Fitting a minibinder to a SlyX family helix

A long helix offers a binder no deep pocket. This site, on a SlyX family protein from Oceanospirillaceae, mixes nonpolar side chains with charged and amide groups, so a partner must cover greasy surface while leaving polar groups paired or in water.

The target sequence is: MSEKQSPAEKSLASEKQLSPEKHQQQIVELETRVAFLEDTVDSLNSEVADLSQQFELAKRAIQMMHQKLEQAGAGDNGIKQLSDETPPPHY

The starting design, a 90-residue minibinder that meets the target with two helices, is: SMESTVKAKLNVVKQNRDIAETNLDIIHILKNFLKELYKKAHDHNKKDDEKEIEEIYDFLEEMEENLKALKKKLRKARKEKKEALKIAKK

The predicted pose of the binder on its target:
């Protein structure tokens, strides 16, 4: 009775199946962790794109302010013009 | 396969962290330039321009905080993916 491919042989088969099943559980858990991290990376990539766009807006605002102050003649046209022209350089 | 996928994602995280760090360096340069523009506007009694420069400076400080937070999140994501990579090798 016990020699007809007994529980001992099923025990060996069960232990073999348990070992691959344990590895499969670890693989599924890892795949779940990787999928979560992929979603995290995708969200962070979207944040990088948003910040890069805001950064370009800041650069444009600074360029416009610089041009505005240059046009206002921050030191260019007032006293400097009069001083330079008062003693004519004989040209 | 899975190890390859995790390595590719780690490279993307590393690239995004480098972009954030580069933008932080540029923000420092832009802040210094804004200080020069503020002085120029102040010297010419351009009070409206002074206020606009202050608003741009505050915007850059908000951007700096956001980039620092992003850099921290990317470092955390890299650490977690490195842990996942170690498990995949087993």
């Amino acid at each position: 009775m016990s020699e007809k491919q007994s529980p001992a042989e099923k025990s060996l088969a069960s232990e073999k199946q348990l070992s691959p099943e344990k590895h499969q559980q670890q693989i599924v858990e890892l795949e779940t962790r990787v999928a979560f991290l992929e979603d995290t990376v995708d969200s962070l990539n979207s944040e990088v794109a948003d910040l890069s766009q805001q950064f370009e807006l800041a650069k444009r605002a600074i360029q416009m302010m610089h041009q505005k102050l240059e046009q206002a003649g921050a030191g260019d046209n007032g006293i400097k013009q009069l001083s330079d022209e008062t003693p004519p350089p004989h040209y | 396969s899975m190890e390859s996928t995790v390595k590719a994602k780690l490279n993307v995280v590393k690239q995004n962290r480098d972009i954030a760090e580069t933008n932080l360096d540029i923000i420092h340069i832009l802040k210094n330039f804004l200080k020069e523009l503020y002085k120029k506007a102040h010297d010419h009694n351009k009070k409206d321009d002074e206020k606009e420069i202050e608003e741009i400076y505050d915007f850059l400080e908000e951007m700096e905080e956001n980039l620092k937070a992003l850099k921290k999140k990317l470092r955390k994501a890299r650490k977690e993916k490195k842990e996942a990579l170690k498990i995949a090798k087993k």

All structures and binding changes here are computed, and none has been confirmed by measurement. Each mutant is built from the running best, initially the starting design, and compared with it. Swaps always refer to the binder.

1. Q: How would you characterise the effect of D49A on binding? A: Unfavourable: binding is predicted to suffer. Asp49, on binder helix 2, lies against the target's Met65, Lys68 and Leu69 and forms a salt bridge with that lysine. Alanine has neither the charge nor the reach, a plausible cause, although the mutant gives no reliable pose to confirm it. Asp49 stays.

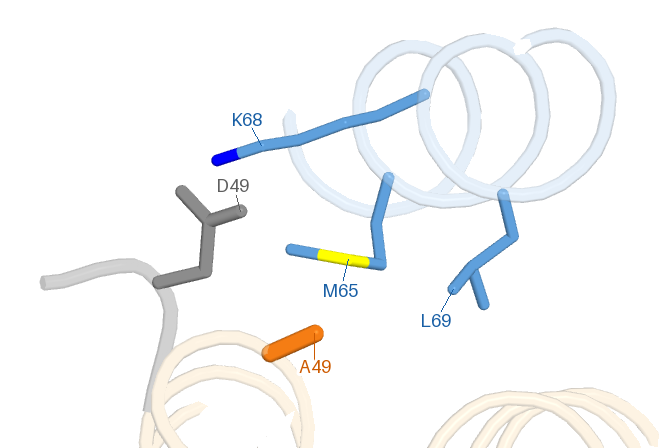
D49A is shown with target Met65, Lys68 and Leu69, the old side chain in gray, the new one in orange and target residues in blue. Dashes in these pictures mark polar contacts in a single prediction; the text counts only contacts that most of the models share.

2. Q: What is the expected effect of I27W on binding? A: It is expected to diminish binding. Ile27, on binder helix 1, rests against target Phe55. The mutant cannot be placed with confidence, so it is only an inference that the broad indole ring crowds a space suited to isoleucine. The swap is dropped.

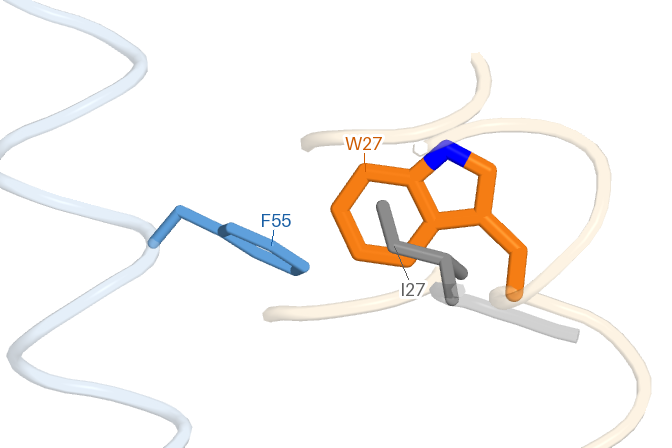
I27W is shown with target Phe55, the mutant laid onto the earlier design's pose.

3. Q: In which direction does L30F push binding? A: Nowhere; predicted binding stays about where it is. The binder's Leu30, on helix 1, contacts target Phe55 and Ile62, and phenylalanine keeps these while reaching target Lys59. Binder Met2 also picks up target Val34, and binder Lys40 target Leu69. The ring seems to fit, but added contacts bring no clear benefit, and leucine stays.

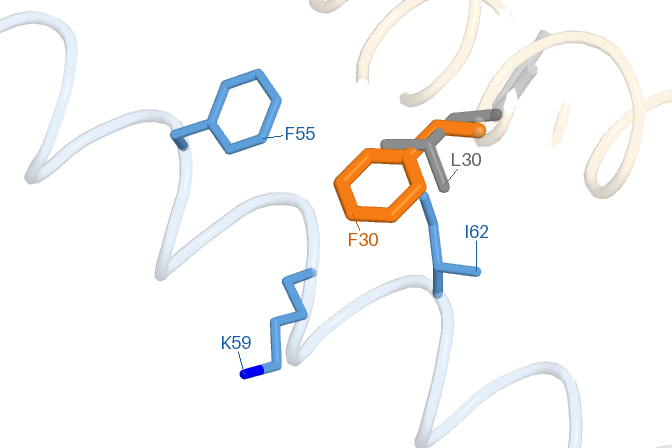
L30F is shown with target Phe55, Lys59 and Ile62.

4. Q: Which direction does binding move with F33H+L60W? A: Downward, by prediction. Binder Phe33, on helix 1, covers target Ile62 and His66, while binder Leu60, on helix 2, only grazes target Ala58 and Ile62. Histidine may be too polar a cover, or tryptophan too bulky. With the swaps made together and no dependable pose, neither can be singled out, and both are dropped.

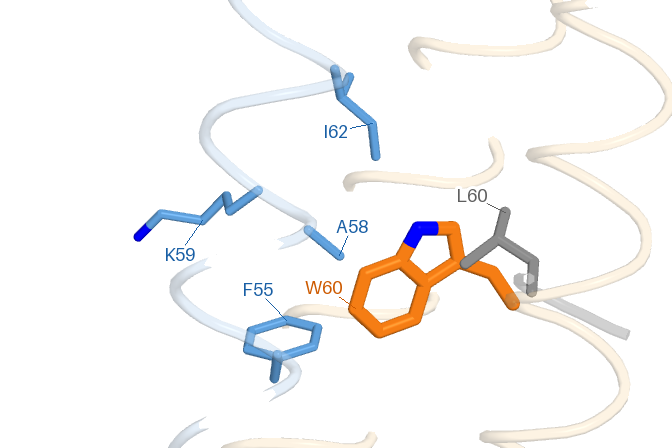
L60W is shown with target Phe55, Ala58, Lys59 and Ile62.

5. Q: How would you characterise the effect of M63I? A: Favourable: modelled binding improves. On binder helix 2, isoleucine meets the same target residues as methionine, Gln54 and Phe55. Elsewhere, binder Leu60 now reaches target Phe55 and binder Met2 reaches target Val34. A stiffer, branched side chain may organise the surrounding packing, though its own contacts do not explain the gain. This mutant becomes the running best.

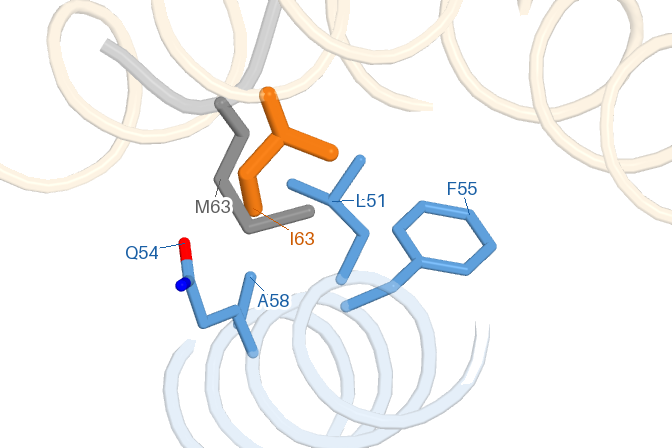
M63I is shown with target Leu51, Gln54, Phe55 and Ala58.

6. Q: What effect is V6A+I87V expected to have? A: Essentially none on predicted binding. Binder Val6, on helix 1, brushes target Val34 and Glu38, whereas alanine makes no lasting contact. On helix 2, Val87 touches target Leu30 as Ile87 does. Binder Met2 loses target Glu31 and Val34, and binder Lys81 loses target Val41, which suggests some slack at this end of the interface. Neither swap is kept.

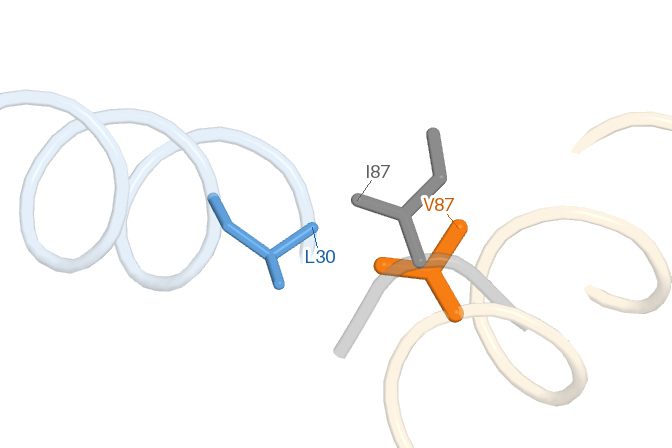
I87V is shown with target Leu30.

7. Q: In which direction does L37E push binding? A: Downward, as computed. The binder's Leu37, on helix 1, sits against target His66 and Leu69, but glutamate only skims target Met65 and Leu69. Binder Ala41 loses target Leu69, and binder Asp49 no longer packs against target Lys68, although binder Glu52 gains a salt bridge to it. A carboxylate probably prefers water to this largely nonpolar patch. Leucine stays.

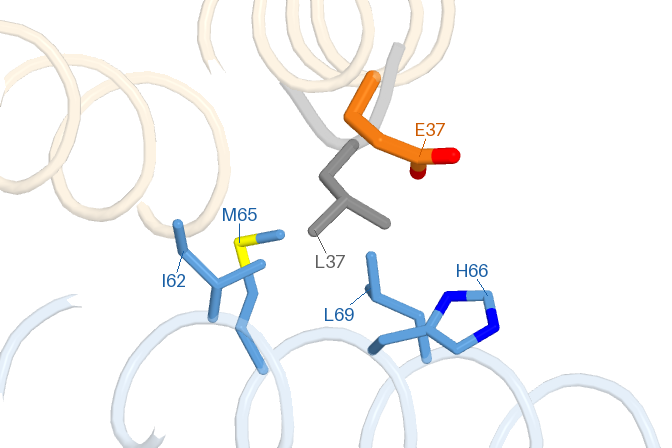
L37E is shown with target Ile62, Met65, His66 and Leu69.

8. Q: Which direction does binding move with L70G? A: Predicted binding moves downward. Leu70, on binder helix 2, spans target Leu44, Glu47, Val48 and Leu51, while glycine hardly reaches even Leu44. Removing the side chain probably leaves a gap and may loosen the helix. New salt bridges from binder Glu80 and Glu83 to target Arg33 do not make up the difference, and the swap is dropped.

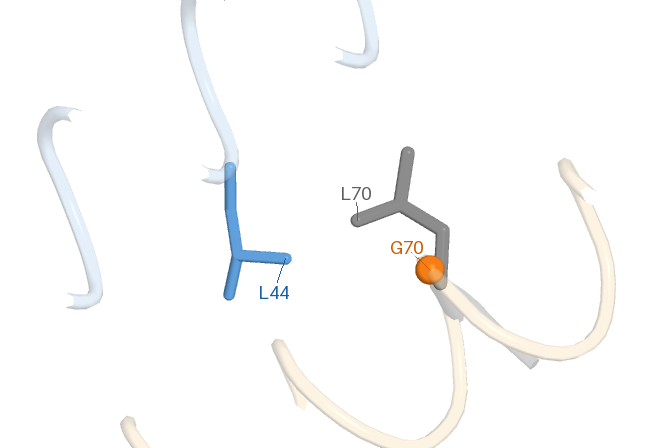
L70G is shown with target Leu44, the old binder laid onto the new pose.

9. Q: How would you characterise the effect of L60Y? A: Strongly unfavourable: binding is predicted to suffer badly. In the running best, Leu60 on helix 2 contacts target Phe55, and the tyrosine mutant has no trustworthy pose. A large aromatic ring may simply not fit here, a reading consistent with the earlier mutant containing L60W. Leu60 stays.

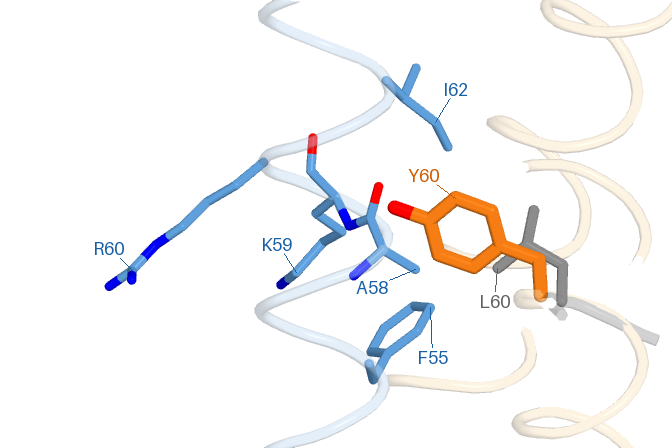
L60Y is shown with target Phe55, Ala58, Lys59, Arg60 and Ile62, the mutant laid onto the earlier design's pose.

10. Q: What is the expected effect of N23I? A: It is expected to enhance binding. Asn23, on binder helix 1, lies against target Phe55. Isoleucine keeps that contact and adds target Ser52. A hydrocarbon side chain likely suits the aromatic ring better than an amide, which gives up hydrogen bonds to water when buried. N23I joins M63I in the running best.

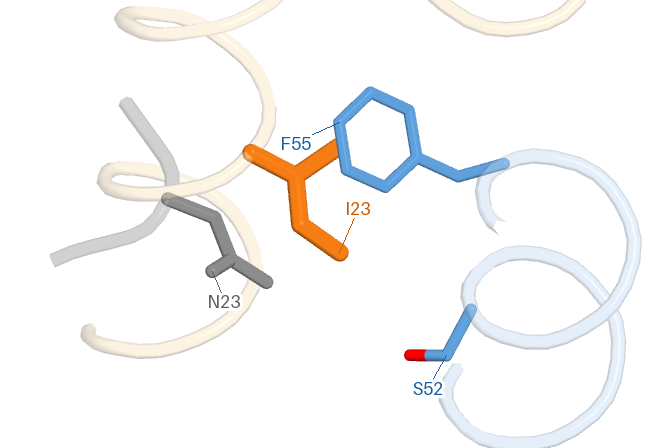
N23I is shown with target Ser52 and Phe55.

11. Q: In which direction does D58G push binding? A: Nowhere much; modelled binding stays put. Neither aspartate nor glycine at this helix 2 position holds a contact with the target, which probably explains the tolerance. Binder Lys9 and Val12 gain contact with target Val41, to no clear effect. The swap is not kept.

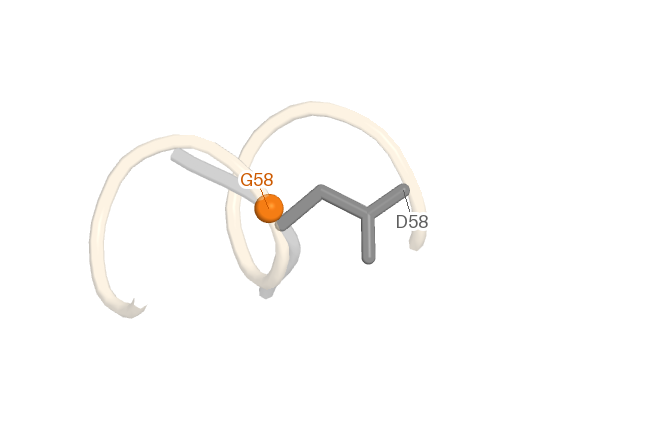
D58G is shown with no target residue close enough to be drawn.

12. Q: Which direction does binding move with V12A? A: It stays roughly flat in the prediction. Val12, on binder helix 1, makes only glancing contact with target Asn45, and alanine does likewise. Trimming a side chain at the rim presumably uncovers little surface. The running best keeps valine.

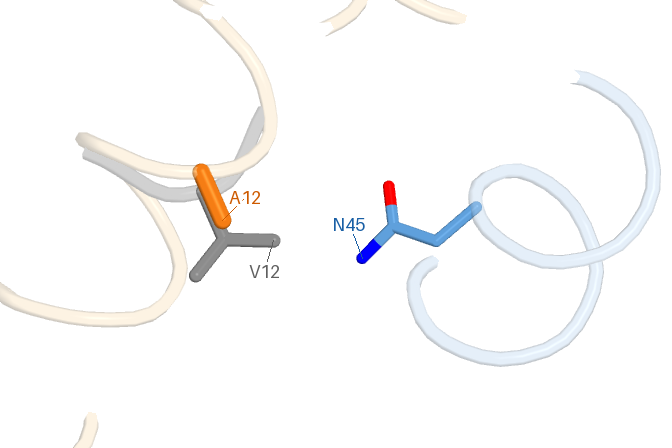
V12A is shown with target Asn45, the old binder laid onto the new pose.

13. Q: How would you characterise the effect of N16E+A41L? A: Very unfavourable: computed binding falls sharply. On binder helix 1, Asn16 hydrogen-bonds to target Asn45 and touches target Val48, while Ala41 sits against target Leu69. Glutamate adds charge and cannot donate a hydrogen bond as an amide can, and leucine may overfill the alanine's space. No reliable pose emerges, and either swap or both could be responsible. Both are dropped.

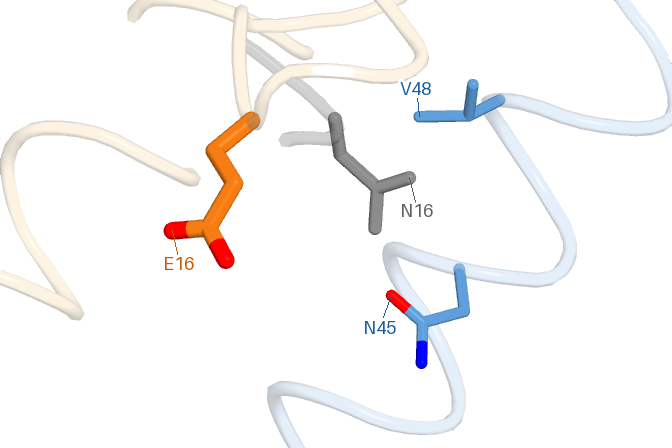
N16E is shown with target Asn45 and Val48, the mutant laid onto the earlier design's pose.

14. Q: What is the expected effect of N16G+I53A? A: It is expected to diminish binding. Binder Gly16 loses the hydrogen bond and scarcely meets target Asn45 and Val48. On helix 2, Ala53 still touches target Met65, as Ile53 does. Binder Asp49, Leu70 and Lys73 lose their respective links to target Met65, Leu44 and Glu47, while binder Leu37 gains target Met65 and binder Glu52 pairs with target Lys68. The missing amide is a plausible cause, but it is not tested alone. Neither swap is kept.

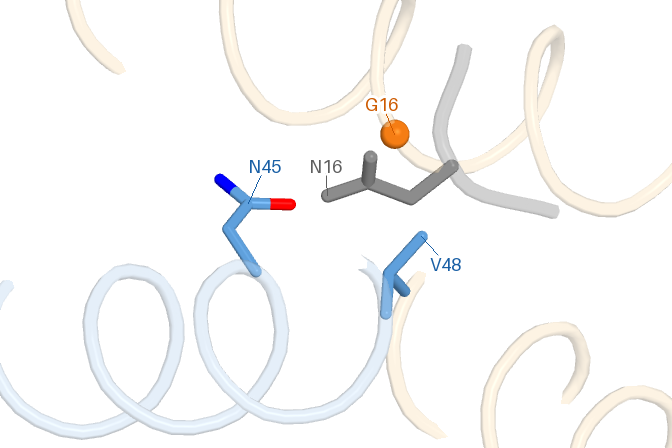
N16G is shown with target Asn45 and Val48.

15. Q: In which direction does E80L+K81L push binding? A: Upward, by a large predicted margin. On binder helix 2, Glu80 and Lys81 both lie against target Leu37, with Lys81 also reaching target Val41. Both leucines settle on target Leu37, probably giving it a more compatible, uncharged cover. Binder Thr5 gains target Glu38 and binder Lys9 and Val12 gain target Val41, while the salt bridge from binder Lys73 to target Glu47 is lost. The swaps enter the running best as a pair.

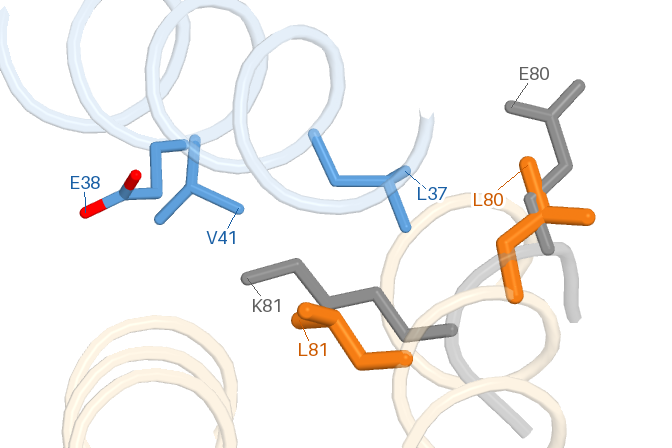
E80L+K81L is shown with target Leu37, Glu38 and Val41.

16. Q: Which direction does binding move with M2A+L70Y? A: Modelled binding stays about flat. Binder Met2, on helix 1, touches target Leu30, Glu31 and Val34, and alanine retains only Leu30. Binder Tyr70 keeps leucine's contacts with target Glu47, Val48 and Leu51, adding packing on target Leu44 and a hydrogen bond to its backbone. Binder Thr5 gains target Val34 and binder Lys73 regains its salt bridge, but binder Val12, Val13 and Asn16 lose packing around target Val41 and Asn45. Gains and losses may cancel, and neither swap is kept.

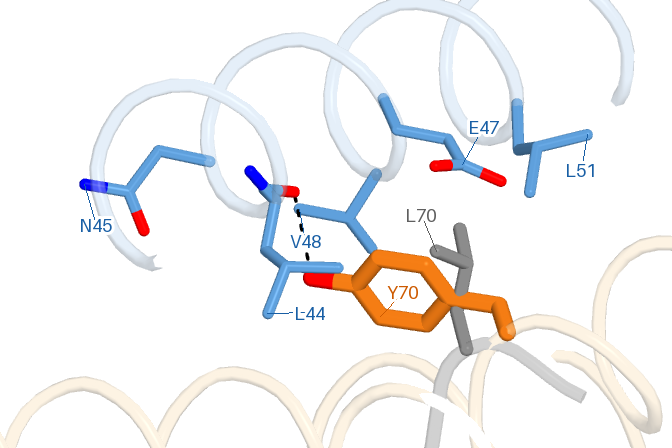
L70Y is shown with target Leu44, Asn45, Glu47, Val48 and Leu51.

17. Q: How would you characterise the effect of L70H? A: Neutral: predicted binding is essentially unaltered. Binder His70 gives up target Leu51 but lies against target Leu44, Glu47 and Val48, with a hydrogen bond to Glu47. Binder Lys73 again pairs with that glutamate, while binder Asn16 loses packing on target Asn45. Taken with glycine and tyrosine, this suggests that the position needs bulk more than one particular chemistry. Leucine stays.

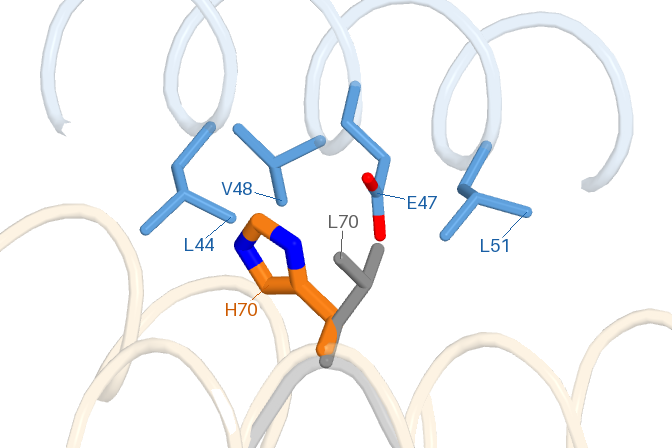
L70H is shown with target Leu44, Glu47, Val48 and Leu51.

18. Q: What is the expected effect of L80N? A: It is expected to have little or no effect. On binder helix 2, asparagine contacts target Leu37 just as leucine does. The earlier gain therefore seems not to require leucine at binder position 80. It may come from Leu81, from removing the glutamate's charge, or from both. The swap is not kept.

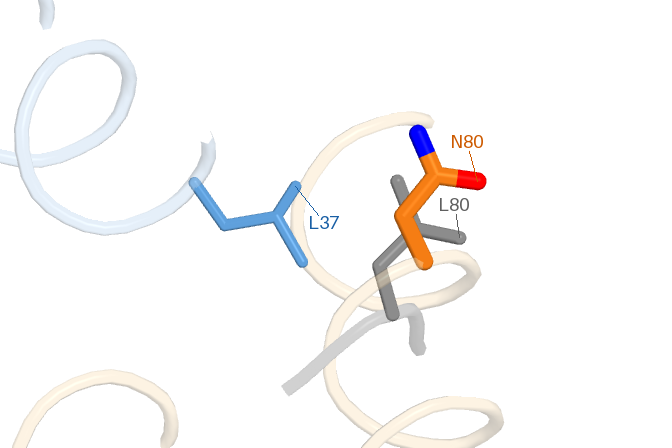
L80N is shown with target Leu37.

The overall best design carries N23I+M63I+E80L+K81L. It is predicted to bind far better than the starting design, and its interface is modelled with confidence.

Its sequence is: SMESTVKAKLNVVKQNRDIAETILDIIHILKNFLKELYKKAHDHNKKDDEKEIEEIYDFLEEIEENLKALKKKLRKARKLLKEALKIAKK

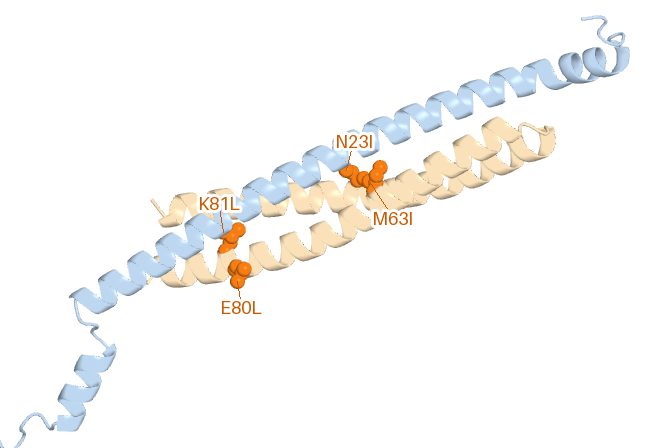
The whole final complex is shown with the target in pale blue, the binder in pale orange and the side chains that differ from the start as orange spheres.

The predictions favour a long, mostly nonpolar binder face with side chains matched to the available space. At its centre, binder Ile23, Ile26, Ile27, Leu30 and Leu60 surround target Phe55, with binder Ile63 alongside on target Gln54. Branched aliphatic side chains suit this region, and isoleucine is preferred to asparagine at 23 and to methionine at 63. Phenylalanine is tolerated at binder position 30, but large aromatic rings at 27 or 60 are best avoided.

Toward one end, the predictions favour uncharged side chains at binder positions 80 and 81 over target Leu37, with leucine at 81 and either leucine or asparagine at 80. Binder position 70 accepts leucine, histidine or, in a paired mutant, tyrosine, while glycine is disfavoured. Toward the other end, they favour leucine over glutamate at binder position 37, facing target His66 and Leu69.

Among polar contacts, the predictions support keeping binder Asp49 beside target Lys68. They also lean toward keeping binder Asn16 opposite target Asn45, though that evidence comes only from paired swaps. Trimming peripheral side chains changes predicted binding little, and extra contacts alone do not reliably improve it.